# Minibinder design against a Streptomyces methyltransferase type 12 domain

The target was a methyltransferase type 12 domain-containing protein from Streptomyces, possibly a single domain of the full protein.

Target sequence: MTAVERARWEHHFARGRGFRGVAERELRLLGEAVRPRAGARALDIGCGLGTYAAALAGLGYDTLAVDWAHAAVAATRDRYAGLEPRLRVRRLDFEDADEVAARLPRAGFDLVTMRLVLAFMTDKRAVADRVRGLLAPGGAWVVTTPLVERLPPDRRFIGLTTEDVAVVTEGWARGEWYDLEAGGVRCFVLRV

Starting 64-residue binder: DRLVRTFYFEVPADRPGERLLDLILLAYRLFPNFRRARIRWEELPRRRPKGGRTRYRVRIFPIR

Co-folded model of the target and the binder:
């Protein structure tokens, strides 16, 4: 993500503006896909205002939320302090391989999520490999994303191309996907 | 969790990501109401350790 793009997102988070809210149907389909167990560990990457991470905690996950944006971390902490320690939030740049290696445990998570954030990451192959290293045996990576072919031209920067999908889904032994009702958004569930 | 259809695919082992795209396209062509389906895929055991083909099972389930 460029410095201009990061400054734009930092400004949005500082004003309390984030990603699309989480519909009841989206959470139901996720629960059917991942079958949460109490005390399983989740990592939500690019948590924004924390709404999705809070929903994961509501499903029973011990949830760590991360975002590179200071305003996102502050907003999540302010909104969801009452969910500690089940929901914890840290500032972390997931695109920084050294920071991730230093601060997140290898094989440490049963669930890793990216909701509406992967399109903004530069090296999606490196990101996918990094996620693999963080998943415990039997763990899943869940990517929720618009698809470029379903977006108007001026909004294509928020979606994954067909080539992006091929890169991200390559090398996973099992997976599934399903569509959400609005915005041409697809959920991928990827497992080793 | 009512299974609608099962497909089996084989792809060259060196190009599994490209073949996942082909599986997606095939599923769209065979199930026009696809927005109400969960598409589950899994890699099957190889018969050769190296130089073989990657085999997939794709199953389609309705969702509400």
């Amino acid at each position: 993500m460029t410095a201009v793009e990061r400054a734009r997102w930092e400004h949005h988070f500082a004003r309390g503006r984030g990603f699309r809210g989480v519909a009841e149907r989206e959470l139901r389909l996720l629960g059917e896909a991942v079958r949460p167990r109490a005390g399983a560990r989740a990592l939500d990457i690019g948590c924004g205002l924390g709404t999705y991470a809070a929903a994961l905690a509501g499903l029973g996950y011990d949830t760590l939320a991360v975002d590179w944006a200071h305003a996102a971390v502050a907003a999540t902490r302010d909104r969801y302090a009452g969910l500690e320690p089940r929901l914890r939030v840290r500032r972390l740049d997931f695109e920084d391989a050294d920071e991730v290696a230093a601060r997140l445990p290898r094989a440490g998570f049963d669930l890793v999520t990216m909701r509406l954030v992967l399109a903004f990451m530069t090296d999606k192959r490196a990101v996918a490999d990094r996620v693999r290293g963080l998943l415990a045996p039997g763990g899943a990576w869940v990517v929720t994303t618009p698809l470029v072919e379903r977006l108007p031209p001026d909004r294509r920067f928020i979606g994954l191309t067909t080539e992006d999908v091929a890169v991200v889904t390559e090398g996973w032994a099992r997976g599934e996907w399903y569509d959400l009702e609005a915005g041409g958004v697809r959920c991928f569930v990827l497992r080793v | 969790d009512r299974l609608v259809r099962t497909f089996y695919f084989e792809v060259p082992a060196d190009r599994p990501g490209e073949r996942l795209l082909d599986l997606i396209l095939l599923a769209y062509r065979l199930f026009p109401n696809f927005r109400r389906a969960r598409i589950r895929w899994e890699e099957l055991p190889r018969r050769r350790p190296k130089g073989g083909r990657t085999r997939y099972r794709v199953r389609i389930f309705p969702i509400r």

The target site centred on a strand running from A173 to D179, flanked by helical residues between R25 and A33 and between T162 and T169. All structures and binding outcomes here were computed, and none was measured. Each candidate was made from the best design so far, called the working design, and compared with it.

## 1. Positions 25, 54 and 64

L to R at position 25, T to Q at position 54 and R to N at position 64 gave a binder predicted to be superior to the starting design. Binder positions 25 and 54 had no steady target contact before or after. Position 64 kept its backbone hydrogen bond to target R28 but lost the one to target R25. Binder R36 no longer lay near target R25, which may have eased repulsion, though no mutation could be credited alone. This became the working design.

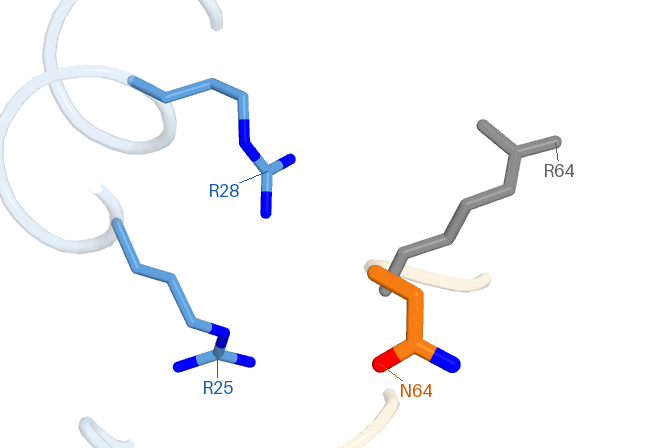
R to N at position 64 beside target R25 and R28, with the old side chain gray, the new one orange and target residues blue. These views use one predicted model apiece and draw its polar contacts as dashes; the text goes by what most predictions agree on, which may be fewer bonds.

## 2. Position 38

R to L at position 38 was judged inconsequential for predicted binding. The arginine had formed salt bridges with target E32 and E176, hydrogen-bonded to the target's L29 backbone and rested against E176 and Y178. Leucine kept only the E176 packing, so the arginine's network appeared dispensable here. The working design stayed.

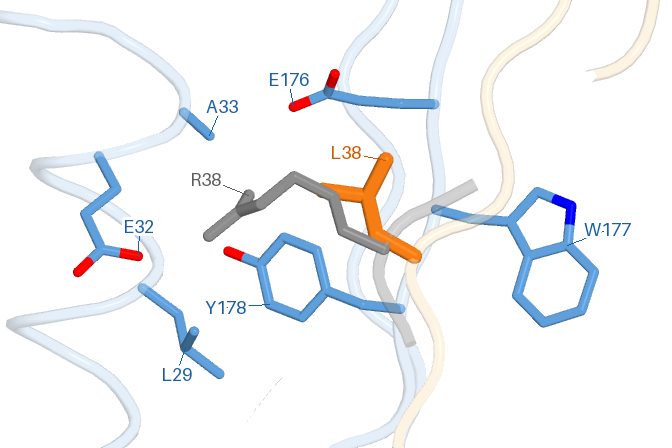
R to L at position 38, with target L29, E32, E176 and Y178.

## 3. Positions 40, 42 and 64

With R to T at position 40, E to Q at position 42 and N to D at position 64, modelled binding moved neither up nor down. T40 still lay against target E176, losing the salt bridge but also the arginine's proximity to target R35, effects that may have cancelled. Q42 sat more firmly on target R174, and position 64 switched its backbone hydrogen bond from target R28 to R25. None was kept.

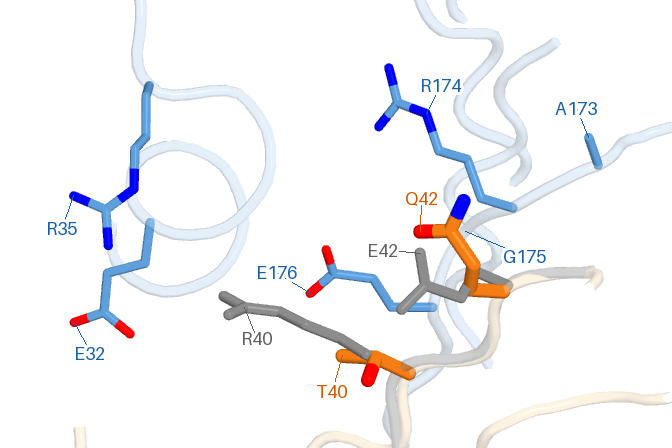
R to T at position 40 and E to Q at position 42, with target R35, R174 and E176.

## 4. Positions 24, 34, 39 and 43

I to L at position 24, F to M at position 34, I to L at position 39 and E to D at position 43 made predicted binding inferior, and were dropped. Binder positions 24 and 39 kept their contacts with target W177, as did 43 with A173. M34 lost the phenylalanine's packing on target R150 and D179. Binder Y28 gained contact with W177, while L20 and W41 left target T169 and R174, respectively. No single cause could be isolated.

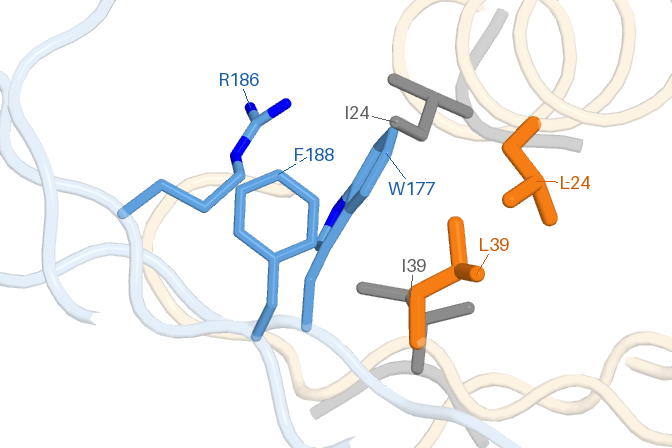
I to L at positions 39 and 24, with target W177, R186 and F188.

## 5. Position 23

I in place of L at position 23 left the binder on par with the working design in predicted binding. Both side chains on this binder helix lay against target W177, suggesting that either hydrophobic shape suited the ring. Leucine was retained.

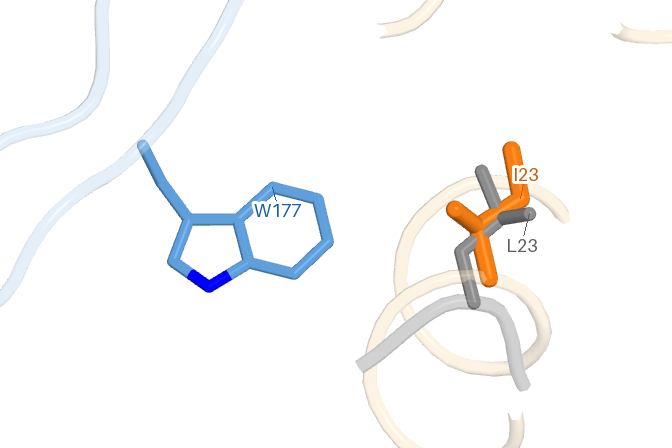
L to I at position 23, with target W177.

## 6. Positions 37, 38 and 42

A to V at position 37, R to W at position 38 and E to D at position 42 lowered modelled binding, and were discarded. W38 spread across target L29, E32, A33, E176 and Y178 and hydrogen-bonded to E176, but gave up both salt bridges. V37 only grazed the target, and D42 met target R174. Binder L20 and L21 lost their hold on target T169 and T162, so the added bulk may have shifted the binder.

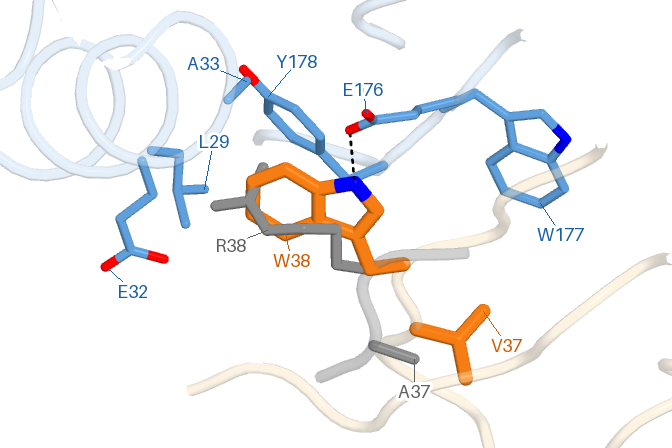
R to W at position 38 and A to V at position 37, with target L29, E32, A33, E176 and Y178.

## 7. Position 34

F to L at position 34 made the binder superior in predicted binding. This binder loop residue stopped packing on target R150 and D179 and found no steady replacement. However, binder I24 reached target F188, and binder Y28 gained packing and a hydrogen bond with target W177. The smaller side chain plausibly let the helix settle closer. This became the working design.

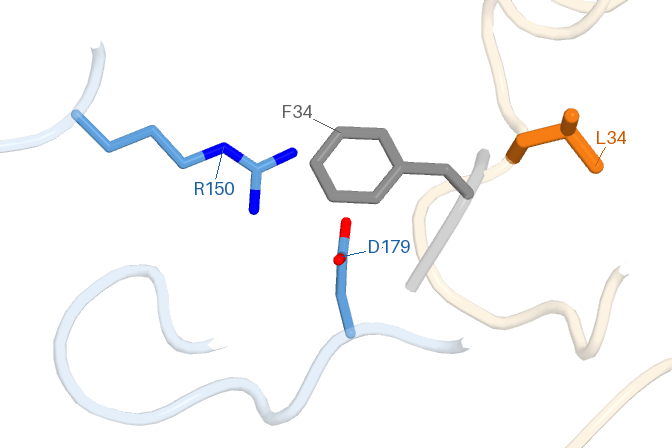
F to L at position 34, with target R150 and D179.

## 8. Positions 28, 40 and 41

Y to R at position 28, R to A at position 40 and W to F at position 41 were predicted to be detrimental, and were not kept. The tyrosine had hydrogen-bonded to target W177, D179 and R186. Arginine instead formed a salt bridge with target E149, but sat near the like charges of target R150 and R186. A40 lost the salt bridge to target E176. F41 kept the backbone bond to target G175 but no longer covered W172 or A173. Either aromatic substitution could have contributed.

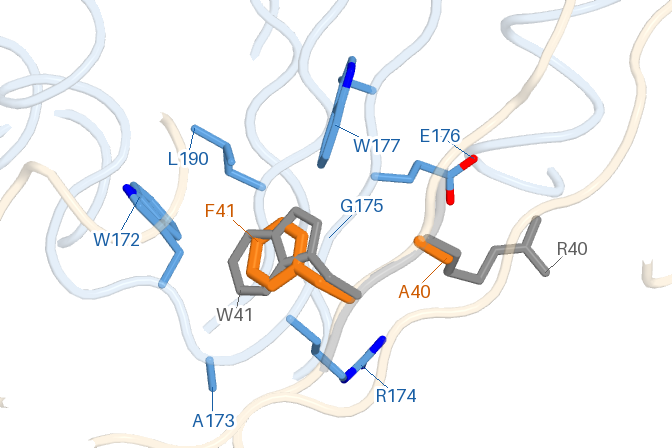
W to F at position 41 and R to A at position 40, with target W172, A173, G175 and E176.

## 9. Position 21

After L to W at position 21, modelled binding moved downward. Leucine had nestled against target T162, V165 and A166. Tryptophan kept V165, reached W177 and F188 and hydrogen-bonded to T169, but binder L20, L23 and I24 each lost a target contact. The large ring probably displaced its helix neighbours, and leucine stayed.

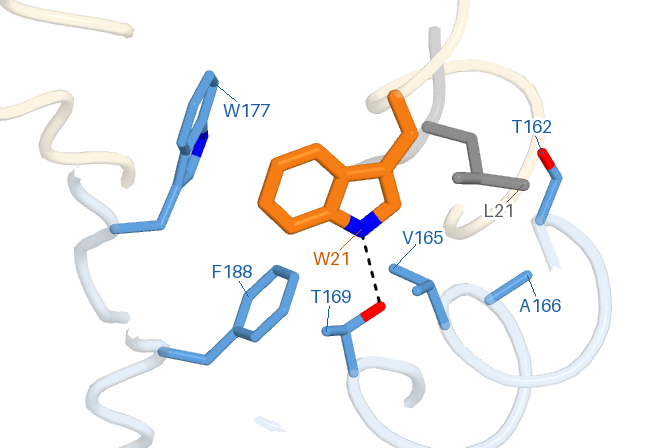
L to W at position 21, with target T162, V165, T169, W177 and F188.

## 10. Position 37

A to I at position 37 made the binder far inferior in predicted binding, and was rejected. Both residues merely brushed the target strand, and binder I24 lost target F188. These contacts did not explain so large a drop, although a branched side chain may have crowded the binder's own fold.

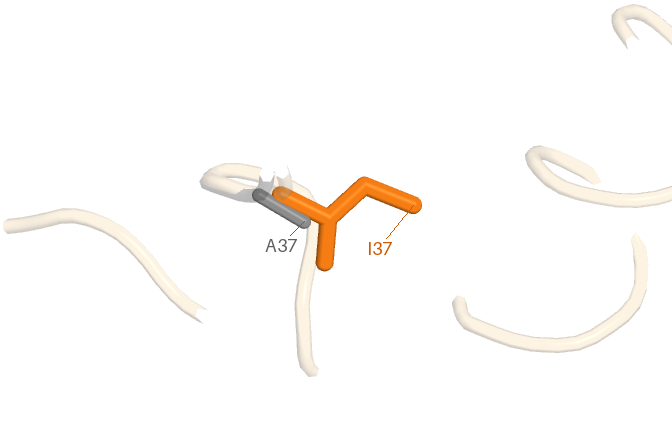
A to I at position 37, with no target residue near enough to be drawn.

## 11. Positions 21, 37 and 38

L to S at position 21, A to G at position 37 and R to Y at position 38 were predicted to be highly detrimental. The complex could not be placed reliably, so new contacts were unknown. Serine removed a hydrophobic group from the target's T162–A166 patch, glycine may have loosened the binder strand, and tyrosine lacked the charge that had paired with target E32 and E176. All were dropped.

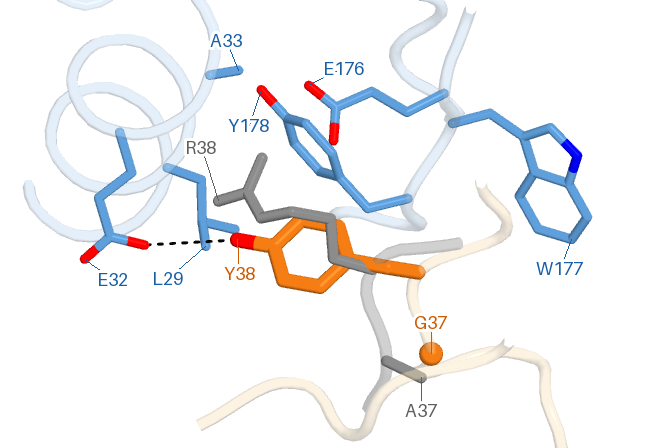
R to Y at position 38 and A to G at position 37, with target E32, E176 and Y178.

## 12. Position 40

R to L at position 40 left modelled binding essentially level. Leucine still rested on target E176 without the salt bridge, suggesting, as threonine had, that charge was optional here. The working design stayed.

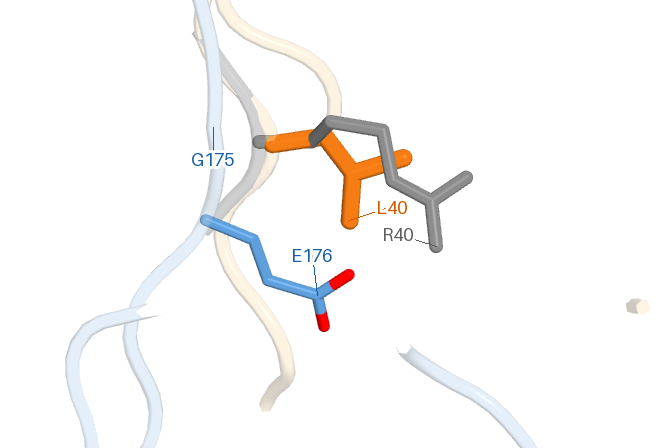
R to L at position 40, with target G175 and E176.

## 13. Positions 6, 39, 40 and 42

T to D at position 6, I to V at position 39, R to V at position 40 and E to R at position 42 gave superior predicted binding. Position 6 made no steady target contact. V39 preserved packing and backbone pairing with target W177, V40 lay on target E176 without a salt bridge, and R42 leaned more fully on target R174. Binder R36 was no longer close to target R25. Valine's preference for strands may have helped, but the credit could not be divided. This became the working design.

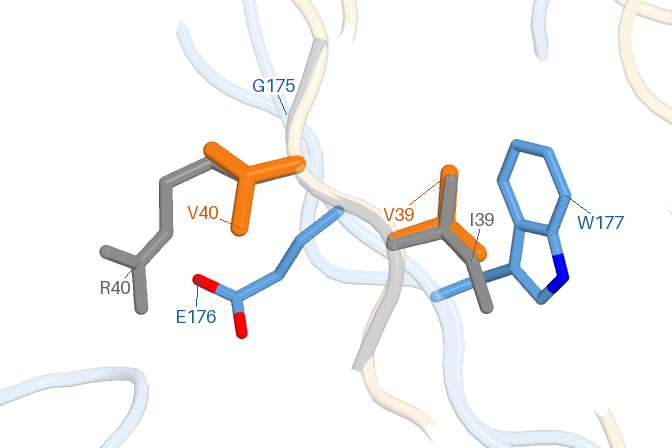
I to V at position 39 and R to V at position 40, with target G175, E176 and W177.

## 14. Positions 21, 24, 27 and 42

L to M at position 21, I to L at position 24, A to G at position 27 and R to H at position 42 were predicted to be strongly detrimental, and were discarded. M21 traded target T162 for V165, L24 lost target F188, and H42 stayed on target R174. G27 and binder L23 both lost target W177, as did the hydrogen bond from binder Y28. The helix seemed to have loosened around that tryptophan.

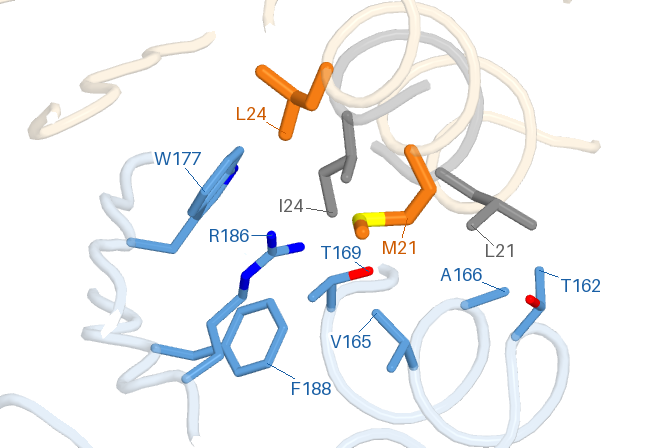
L to M at position 21 and I to L at position 24, with target T162, V165, W177 and F188.

## 15. Positions 19, 35, 38 and 64

With R to I at position 19, R to V at position 35, R to Q at position 38 and N to Q at position 64, modelled binding fell sharply. No dependable bound arrangement emerged. Binder R19 had paired with target E170, and R38 with target E32 and E176, so losing both charges may have outweighed any relief from removing binder R35 near target R150. None was kept.

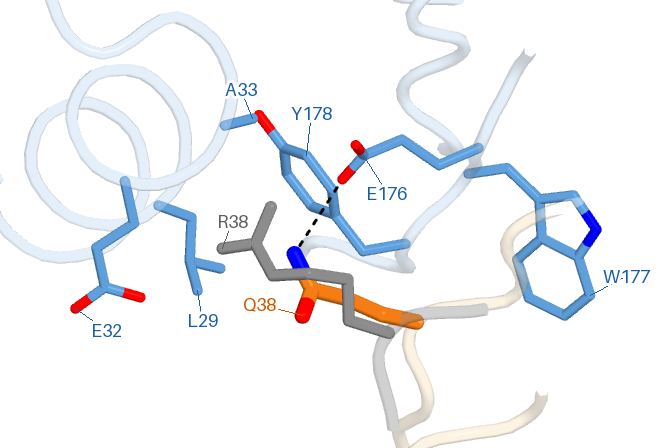
R to Q at position 38, with target E32, E176 and Y178.

## 16. Positions 17, 35 and 38

G to Q at position 17, R to L at position 35 and R to L at position 38 made predicted binding far inferior, and were dropped. The binder's placement was again uncertain. Binder G17 had made a backbone hydrogen bond to target E170, perhaps needing glycine's flexibility. Leucine at 38 had been tolerated alone in an earlier design, which pointed to the other mutations or the combination.

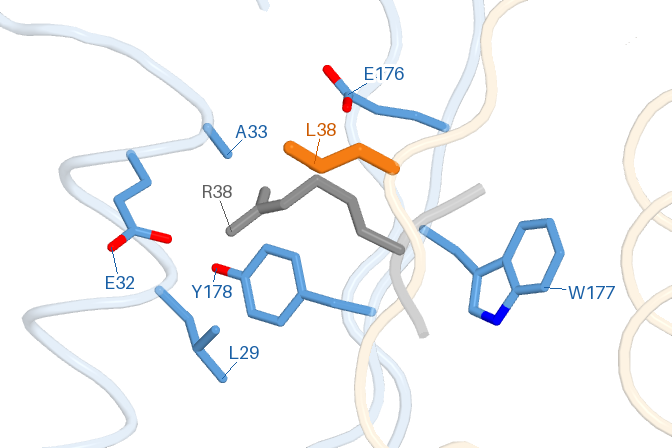
R to L at position 38, with target L29, E32, E176 and Y178.

## What the predictions favored

Candidate 13 was the best overall, carrying the mutations from candidates 1, 7 and 13. It had a confidently modelled interface and was predicted to bind far better than the start.

Final sequence: DRLVRDFYFEVPADRPGERLLDLIRLAYRLFPNLRRARVVWRELPRRRPKGGRQRYRVRIFPIN

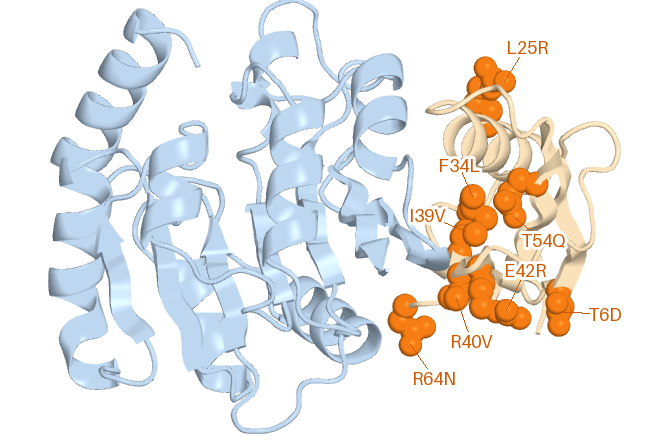
The final complex, with the target pale blue, the binder pale orange and side chains differing from the start as orange spheres.

The predictions favored a binder strand paired through positions 39, 41 and 43 with the backbone of target W177, G175 and A173, with tryptophan at 41 covering that stretch. On the binder helix, hydrophobic L23, I24 and A27 surrounded target W177, while Y28 added hydrogen bonds to W177, D179 and R186. Binder L20 and L21 rested on the neighbouring target helix, and leucine at 34 outperformed phenylalanine.

Binder R19 and R38 complemented the target's glutamates, although leucine was tolerated alone at 38, and position 40 needed no charge. The predictions disfavored tryptophan at 21 and isoleucine in place of the small alanine at 37. Less conclusively, because these came in groups, they argued against aromatics at 38, replacing Y28 or W41, and removing several interface arginines at once.